Designing a minibinder against a Fusobacterium helix-turn-helix transcriptional regulator

Target sequence: MNIENRKSFGEVLKEVRLKNGDSMKSLSEKLGIFYTYVDKIEKNVRPINKNIFEKLLKAYSSDKKKLITAYTLEVFPENSIKDLKLLFDSNDYEFLYKFLFENLTDEEKKNLLKNMYDRLEIDCYKKGTYEKNKRKLELIKNKIDNLE

Starting binder sequence: SIKEIFKELKEFVEEQMEENMEELEELIEEAEESDDPTPEDIAEKIEDIAGSIFRLKLMLGFFKLFAN

In silico complex, binder last:
């Protein structure tokens, strides 16, 4: 699965809608929303919410995989993609991190590593994969703890 | 060394990203086999994996700066 060059949810929704022969008004009636909100969803101006998405899956059940894939990969990064572009448009972002890190004390570097490790451990807990990854996580944690 | 630890963290995140993509594909296929709306427990798992994918992409960008 290629996440990076994926069509937006709005683009996928429009394609599915047209495949099913629906106008924006016809789809809006199936979803119980105003047609202007369908237009905004398709143009990526507004995200689709979970309740409306569930109704959408009922209306277009033959395209469930396509809709779920696009929804899953788009819902969380919509504003984050914009924020990442702002960060990458600043050529100083990477330089600033390297400069700041090189000027941290050894204790400050160790604390940064501990914080990043903690975030990875929490991610594994949230996914229910901590036990699967426990050995690798403990090895990494021990190396961090053994830094001077 | 600190640089070696960043390299191990980067590799761990790369492995987690691959596992996330595999699990996501399995969850989507399971949801597609349902004739009704996506079951709530499958949808929640999909959202959790998508959140993990996003956070790990950000961490991977950060770790790449300091692993080499």
């Amino acid at each position: 699965m290629n996440i990076e060059n994926r069509k937006s949810f709005g683009e996928v929704l429009k394609e599915v809608r047209l495949k099913n022969g629906d106008s924006m008004k016809s789809l809006s009636e199936k979803l119980g929303i105003f047609y202007t909100y369908v237009d905004k969803i398709e143009k990526n101006v507004r995200p689709i919410n979970k309740n409306i998405f569930e109704k959408l899956l009922k209306a277009y059940s033959s395209d469930k995989k396509k809709l779920i894939t696009a929804y899953t990969l788009e819902v969380f990064p919509e504003n984050s993609i914009k924020d990442l572009k702002l960060l990458f448009d600043s050529n100083d972002y990477e330089f600033l991190y390297k400069f700041l890190f090189e000027n941290l004390t050894d204790e400050e570097k160790k604390n940064l590593l501990k914080n990043m490790y903690d975030r990875l451990e929490i991610d594994c807990y949230k996914k229910g994969t901590y036990e699967k990854n426990k050995r690798k996580l403990e090895l990494i944690k021990n190396k961090i703890d053994n830094l001077e | 060394s600190i640089k070696e630890i960043f390299k191990e963290l980067k590799e761990f995140v790369e492995e987690q990203m691959e596992e996330n993509m595999e699990e996501l594909e399995e969850l989507i296929e399971e949801a597609e086999e349902s004739d009704d709306p996506t079951p709530e427990d499958i949808a929640e798992k999909i959202e959790d994996i998508a959140g993990s994918i996003f956070r790990l992409k950000l961490m991977l960008g950060f770790f790449k700066l300091f692993a080499n």

The site on this regulator is mostly helical. Target residues Phe101, Leu112, Leu113, Met116, Leu120, Ile140, Ile144 and Leu147 form a nonpolar surface, accompanied by Asp123, Asn133 and many basic side chains, including Lys127, Lys132, Lys136 and Lys143. The binder has two helices and 68 residues, so every higher residue number belongs to the target. All structures and effects on binding are computed, not measured.

Q: The first step is Ile5Val. In the binder's first helix, Ile5 rests against target Leu113, Lys143, Ile144 and Leu147. What does removing one carbon do?

A: Predicted affinity is about the same, and the starting design stays. Valine reaches the same partners, which suggests that either branched nonpolar side chain can cover this patch.

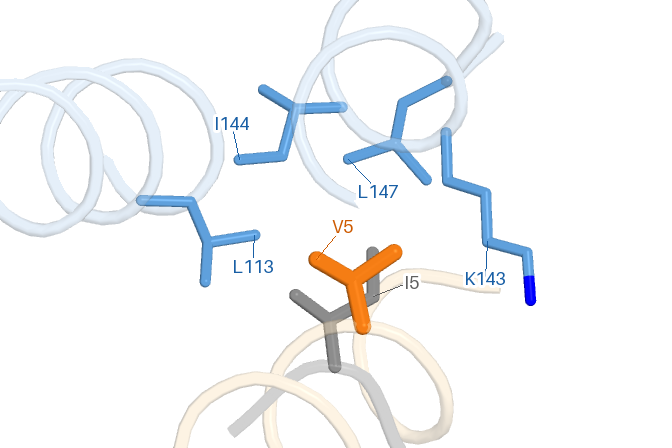
Ile5Val beside Leu113, Lys143, Ile144 and Leu147, with the old side chain gray, the new one orange and target residues blue. The close-ups each come from a single predicted structure, whose polar contacts are dashed; the text goes by what most predictions agree on, which may be fewer bonds.

Q: Gln16, also in the first helix, hydrogen bonds to target Lys127 and Asn133. How does Gln16Val fare?

A: Computed binding goes down, and Gln16 stays. The binder cannot be placed reliably, so its new contacts are unknown. A likely cause is that valine lacks both the reach and the amide needed for those bonds.

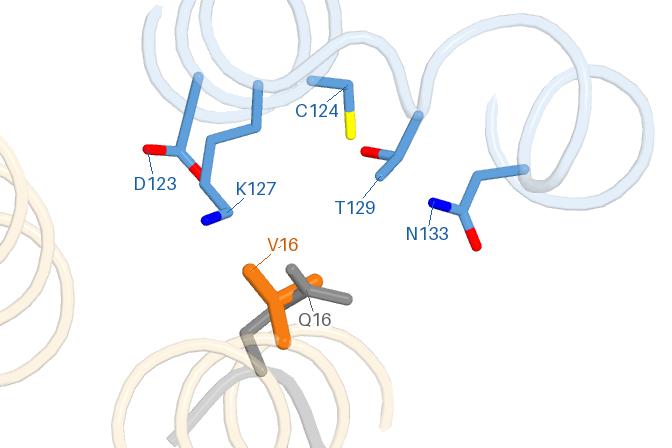
Gln16Val with target Asp123, Cys124, Lys127 and Asn133.

Q: Binder Asn20 hydrogen bonds to target Lys127, while Met59, in the second helix, lies against Arg119 and Leu120. What follows from Asn20Arg/Met59Ile?

A: Predicted affinity is lower, and the pair is dropped. No dependable model of the complex emerges. Arginine may suit the basic surroundings poorly, or isoleucine may lack methionine's reach, but this step cannot separate the two.

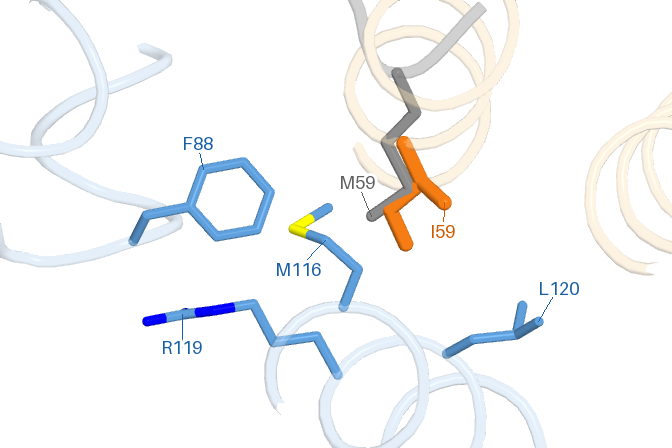
Met59Ile with target Phe88, Met116, Arg119 and Leu120.

Q: Leu58, in the second helix, only grazes target Leu84. What happens with Leu58Gln?

A: Computed binding goes up, making this the best design so far. Gln58 has no consistent target partner, but binder Phe6 gains Leu112 and Met116, and Met59 also reaches Met116, while Phe66 leaves Lys98. The benefit may be indirect, with a polar residue at the edge letting the nonpolar face settle.

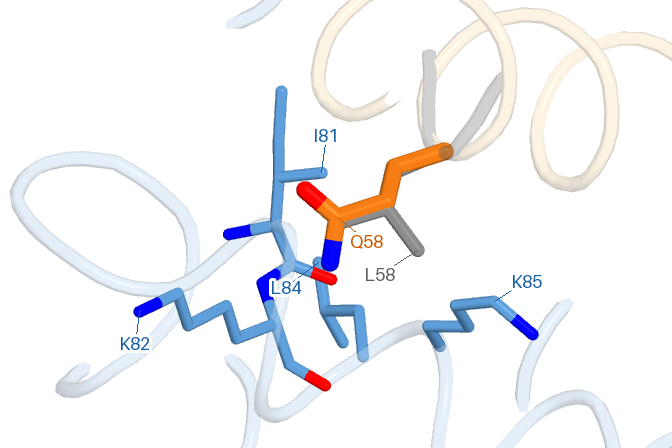
Leu58Gln near target Ile81, Leu84 and Lys85.

Q: Binder Glu8 forms a salt bridge with target Lys143, and Ile49 leans on Lys127. What is the effect of Glu8Asp/Ile49Glu?

A: Computed binding hardly changes, so neither is kept. Asp8 retains the bridge and Glu49 adds one to Lys127. However, the binder shifts, Gln16 loses its bond to Lys127, and Phe6 leaves Leu112 and Met116. The gains and losses plausibly cancel.

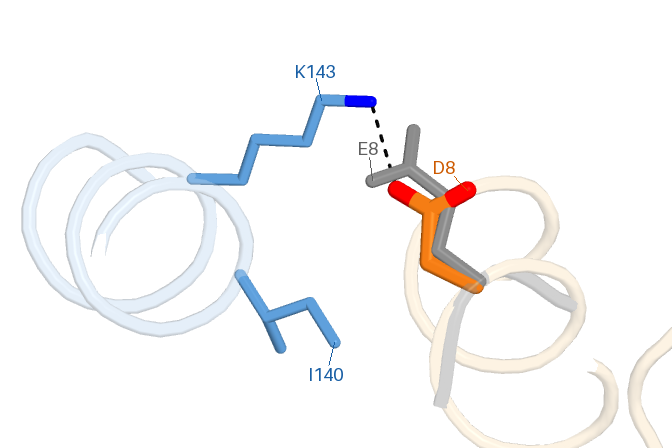
Glu8Asp beside target Ile140 and Lys143.

Q: Glu8Lys/Asn20Lys replaces the binder's salt bridge partner for Lys143 and a hydrogen bond partner for Lys127. How does the design respond?

A: Predicted affinity is far lower, and both are discarded. The binder's placement is too uncertain to read contacts. Repulsion is a reasonable explanation, since each new lysine occupies a position that faced a target lysine.

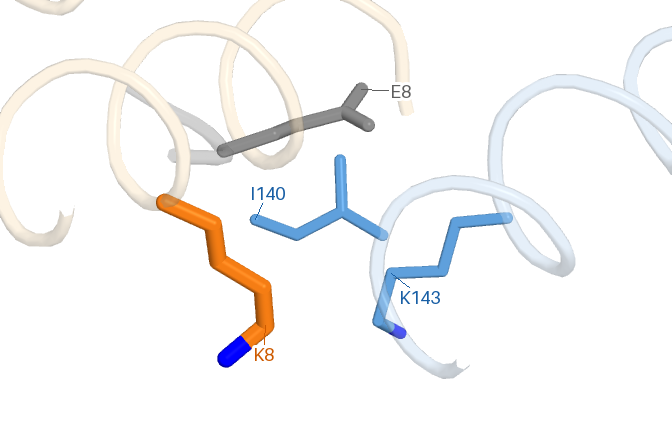
Glu8Lys beside target Ile140 and Lys143.

Q: In the best design so far, Phe62 of the second helix meets target Phe88, Leu112 and Met116. What about Phe62Ile?

A: Predicted affinity is higher, and Ile62 is carried forward with Gln58. It keeps Phe88 and Met116 and exchanges Leu112 for Tyr97. The binder shifts, bringing Leu65 against Lys98 while Phe6 gives up some packing. A more compact nonpolar side chain may let this end of the helix sit more comfortably.

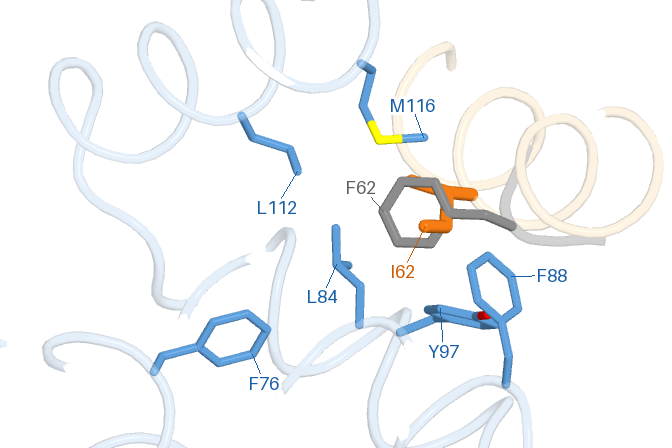
Phe62Ile among target Phe88, Tyr97, Leu112 and Met116.

Q: Binder Glu19 pairs with target Lys132, and Ile62 now touches Phe88, Tyr97 and Met116. Where does Glu19Arg/Ile62Ala lead?

A: Computed binding goes down sharply, and neither is adopted. In a shifted complex, Arg19 puts positive charge beside Lys132, and Ala62 makes no lasting contact. Both repulsion and lost packing probably contribute, in unknown shares.

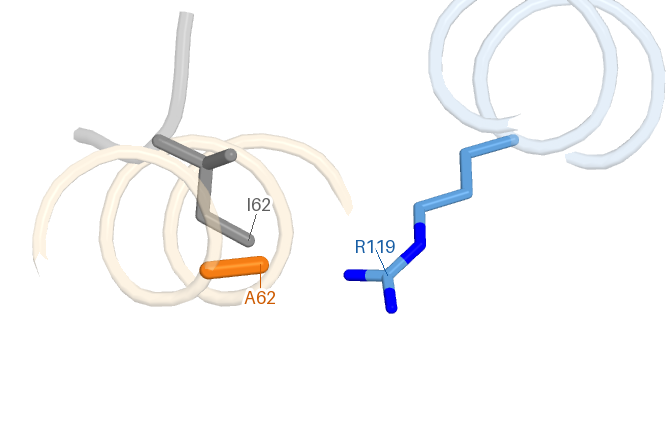
Ile62Ala near target Arg119, with the old binder overlaid on the new pose.

Q: Binder Ile5 contacts target Leu113, Lys143, Ile144 and Leu147, whereas Asp48 just brushes Lys126. What comes of Ile5Thr/Asp48Ser?

A: The pair has lower predicted affinity and is set aside. Thr5 holds only Leu113, and Ser48 remains marginal. Since the similarly sized valine is tolerated at position 5, threonine's polar hydroxyl is a suspect, though removing an acid near target lysines could also matter.

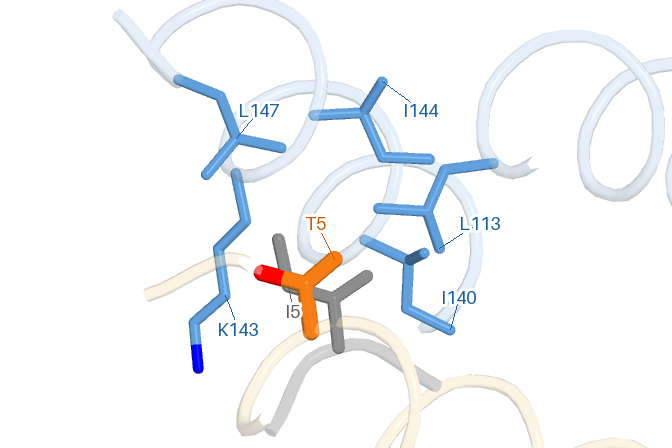
Ile5Thr with target Leu113, Lys143, Ile144 and Leu147.

Q: Binder Asn20 hydrogen bonds to target Lys127, and Ser52 touches that lysine while bonding to Asp123. What does Asn20Glu/Ser52Asp do?

A: Computed binding goes down, so the neutral residues stay. Glu20 gains a salt bridge to Lys127, but the binder moves, Gln16 loses its bond to that lysine, and Asp52 makes none to Asp123. The added charge apparently fails to repay the disturbed hydrogen bonds.

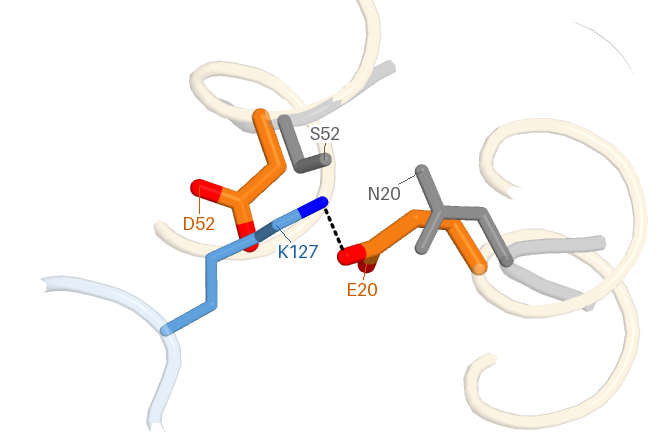
Asn20Glu/Ser52Asp around target Lys127, with the old binder overlaid on the new pose.

Q: Binder Glu19 bridges to target Lys132, and Met59 lies across Met116, Arg119 and Leu120. How does Glu19Tyr/Met59Trp turn out?

A: Predicted affinity is much lower, and the pair is rejected. Tyr19 only skims Thr129 and Lys132. Trp59 keeps methionine's partners, but the binder shifts and loses the bonds from Gln16 to Lys127 and Ser52 to Asp123. The missing salt bridge, tryptophan's bulk or both could be responsible.

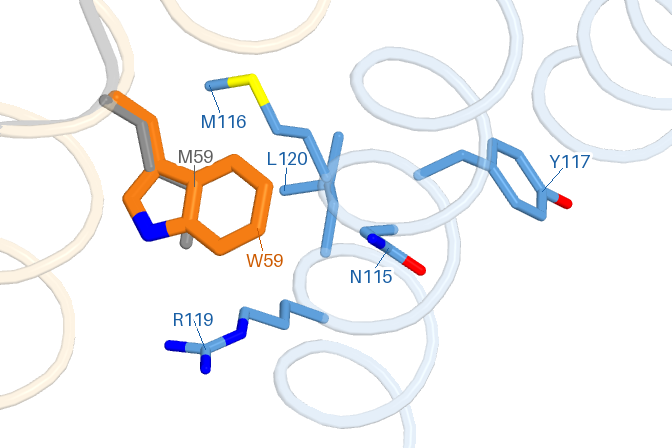
Met59Trp against target Met116, Arg119 and Leu120, with the old binder overlaid on the new pose.

Q: What does Asn20Arg do alone, replacing a binder amide that hydrogen bonds to target Lys127?

A: It lowers predicted affinity, and Asn20 remains. Arg20 forms a salt bridge with Asp123, and binder Glu23 forms one with Lys127, yet the binder is displaced and Gln16 loses its bond to Lys127. The short, neutral amide seems to fit this polar cluster better.

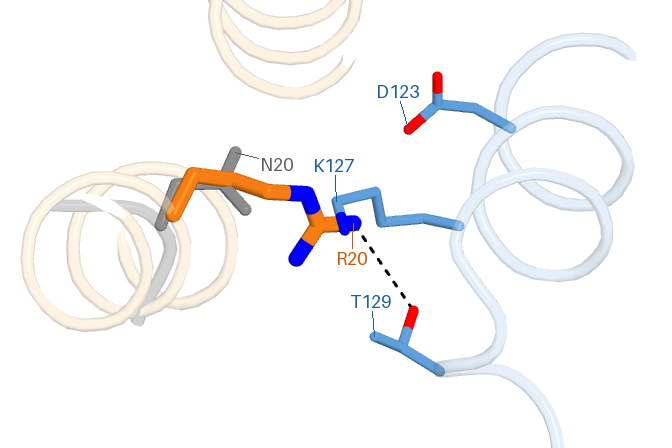
Asn20Arg near target Asp123, Lys127 and Thr129, with the old binder overlaid on the new pose.

Q: Binder Gln16 bonds to target Lys127 and Asn133, and Leu65 sits against Tyr97 and Lys98. What results from Gln16Phe/Leu65Ile?

A: Computed binding goes down steeply, and neither is retained. Phe16 rests on Cys124 and Lys127 without glutamine's hydrogen bonds, and the bonds from Asn20 to Lys127 and Ser52 to Asp123 also vanish. Ile65 keeps its partners and adds Glu94, so position 16 is the likelier cause, in line with Gln16Val.

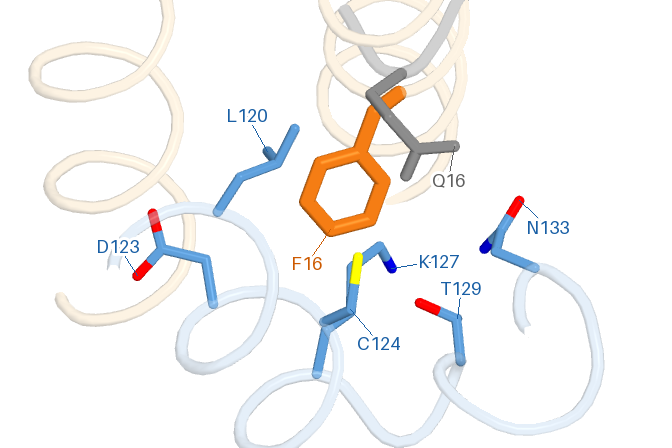
Gln16Phe among target Asp123, Cys124, Lys127 and Asn133.

Q: At the start of the first helix, Ile2 touches target Asp106, Lys109 and Leu147. How does Ile2Met compare?

A: Predicted affinity is lower, so isoleucine stays. Met2 trades Asp106 for Leu113, the binder shifts, and Leu65 loses Lys98. These contacts do not clearly explain the decline.

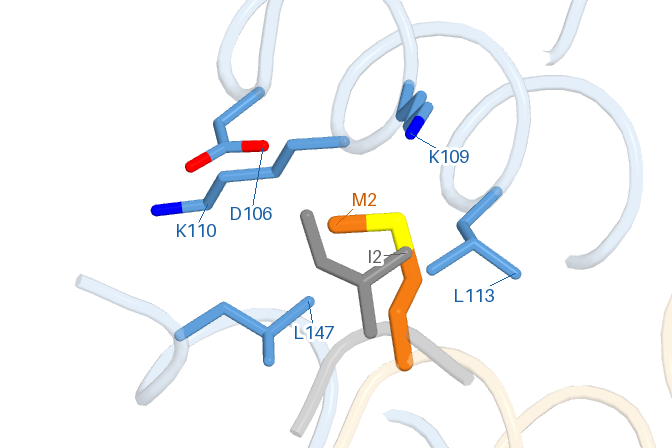
Ile2Met with target Asp106, Lys109, Leu113 and Leu147.

Q: Leu9 in the first helix contacts target Ile140, and Phe63 in the second contacts Met116. What happens with Leu9Val/Phe63Leu?

A: Computed binding goes up, and both join the best design so far. Val9 only lightly meets Leu113, Leu120 and Ile140, while Leu63 keeps Met116. Smaller side chains may relieve crowding, but the contacts show no clear cause, and neither substitution can be credited alone.

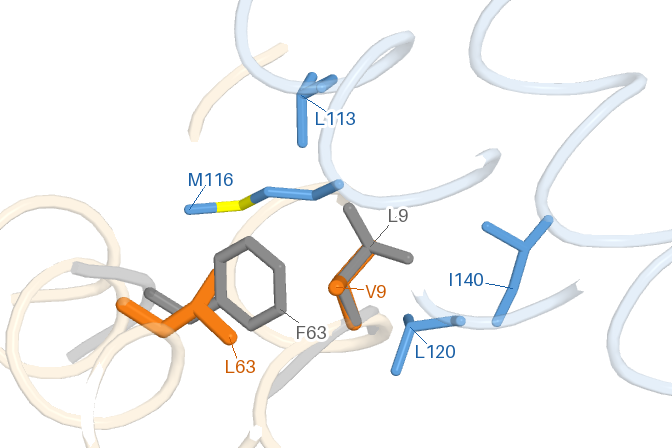
Leu9Val/Phe63Leu with target Leu113, Met116, Leu120 and Ile140.

Q: Binder Phe6 now nestles against target Lys109, Leu112 and Leu113. What is the effect of Phe6Trp?

A: With tryptophan, predicted affinity is lower, and Phe6 is kept. Trp6 exchanges Lys109 for Met116, and binder Phe66 loses Leu104 and Leu112. The larger ring may interfere with the neighboring helix's packing.

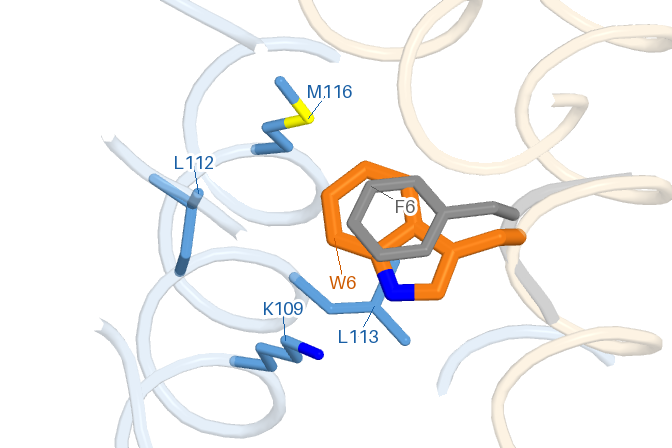
Phe6Trp beside target Lys109, Leu112, Leu113 and Met116.

Q: In the second helix, Arg55 bridges to target Asp123 but lies near Lys126, and Phe66 touches Tyr97, Leu104 and Leu112. How does Arg55Met/Phe66Leu fare?

A: Predicted affinity is higher, and both are carried forward. Met55 lies along Arg119 and Asp123, Leu66 meets Phe101, and binder Ser52 gains a hydrogen bond to Lys127. Relief of repulsion from Lys126 may outweigh the lost salt bridge, although leucine's fit could equally explain the gain.

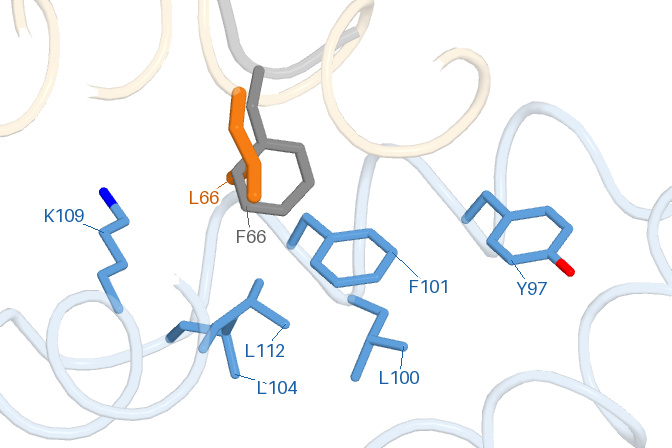
Phe66Leu among target Tyr97, Phe101, Leu104 and Leu112.

Q: With Arg55 replaced, binder Asn20 still hydrogen bonds to target Lys127. What does Asn20Arg do in this setting?

A: Computed binding goes down again, and the substitution is dropped. Arg20 bridges to Asp123, but the binder shifts, and both Gln16 and Ser52 lose their bonds to Lys127. This suggests that arginine upsets the cluster even when Arg55 is not competing for Asp123.

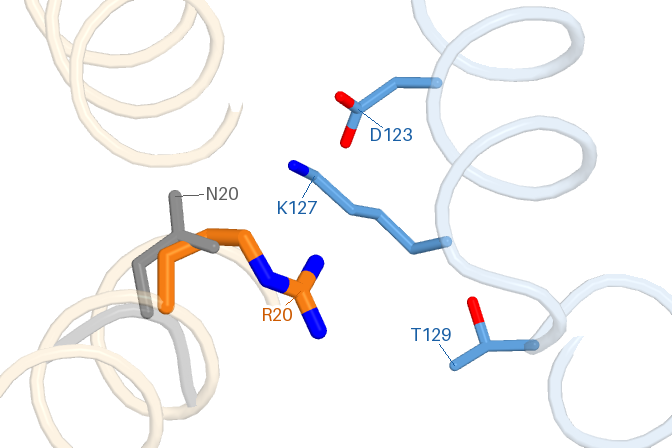
Asn20Arg with target Asp123, Lys127 and Thr129, the old binder overlaid on the new pose.

The best design overall carries Leu9Val/Arg55Met/Leu58Gln/Phe62Ile/Phe63Leu/Phe66Leu, and its predicted affinity is far higher than that of the starting binder. Its interface is modelled with confidence, and Gln58 now touches target Lys85.

Final binder sequence: SIKEIFKEVKEFVEEQMEENMEELEELIEEAEESDDPTPEDIAEKIEDIAGSIFMLKQMLGILKLLAN

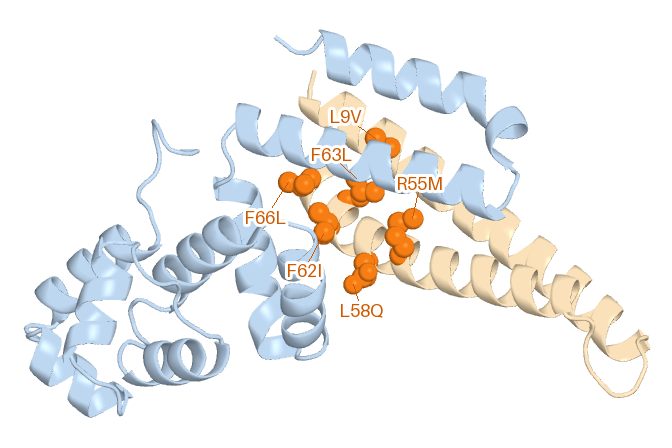
The final complex, with the target pale blue, the binder pale orange and side chains that differ from the start as orange spheres.

Q: What does this target want from a binder?

A: The predictions favor a nonpolar face spread over both helices. On the first, binder Ile2, Ile5 and Phe6 gather around target Leu113, with valine also acceptable at position 5, while the untested Phe12 and Val13 cover Leu120. On the second, they favor methionine at 55 and 59 and medium aliphatic side chains at 62, 63, 65 and 66, facing the surface around target Arg119, Met116 and Phe101. Glutamine suits position 58 at the edge. Support for Val9, Met55, Leu63 and Leu66 comes only from paired substitutions.

Around target Asp123, Lys127 and Asn133, the predictions favor neutral hydrogen bonding side chains: binder Gln16, Asn20 and Ser52. Acids at binder positions 8, 15 and 19 complement target Lys143, Lys136 and Lys132, respectively.

Single substitutions argue against valine at 16, arginine at 20, methionine at 2 and tryptophan at 6. Paired ones also caution against positive charge facing the target's lysines, a polar residue at 5, a very small one at 62 and a bulky ring at 59. Extra salt bridges around Lys127 bring no predicted gain in designs that lose hydrogen bonds already there.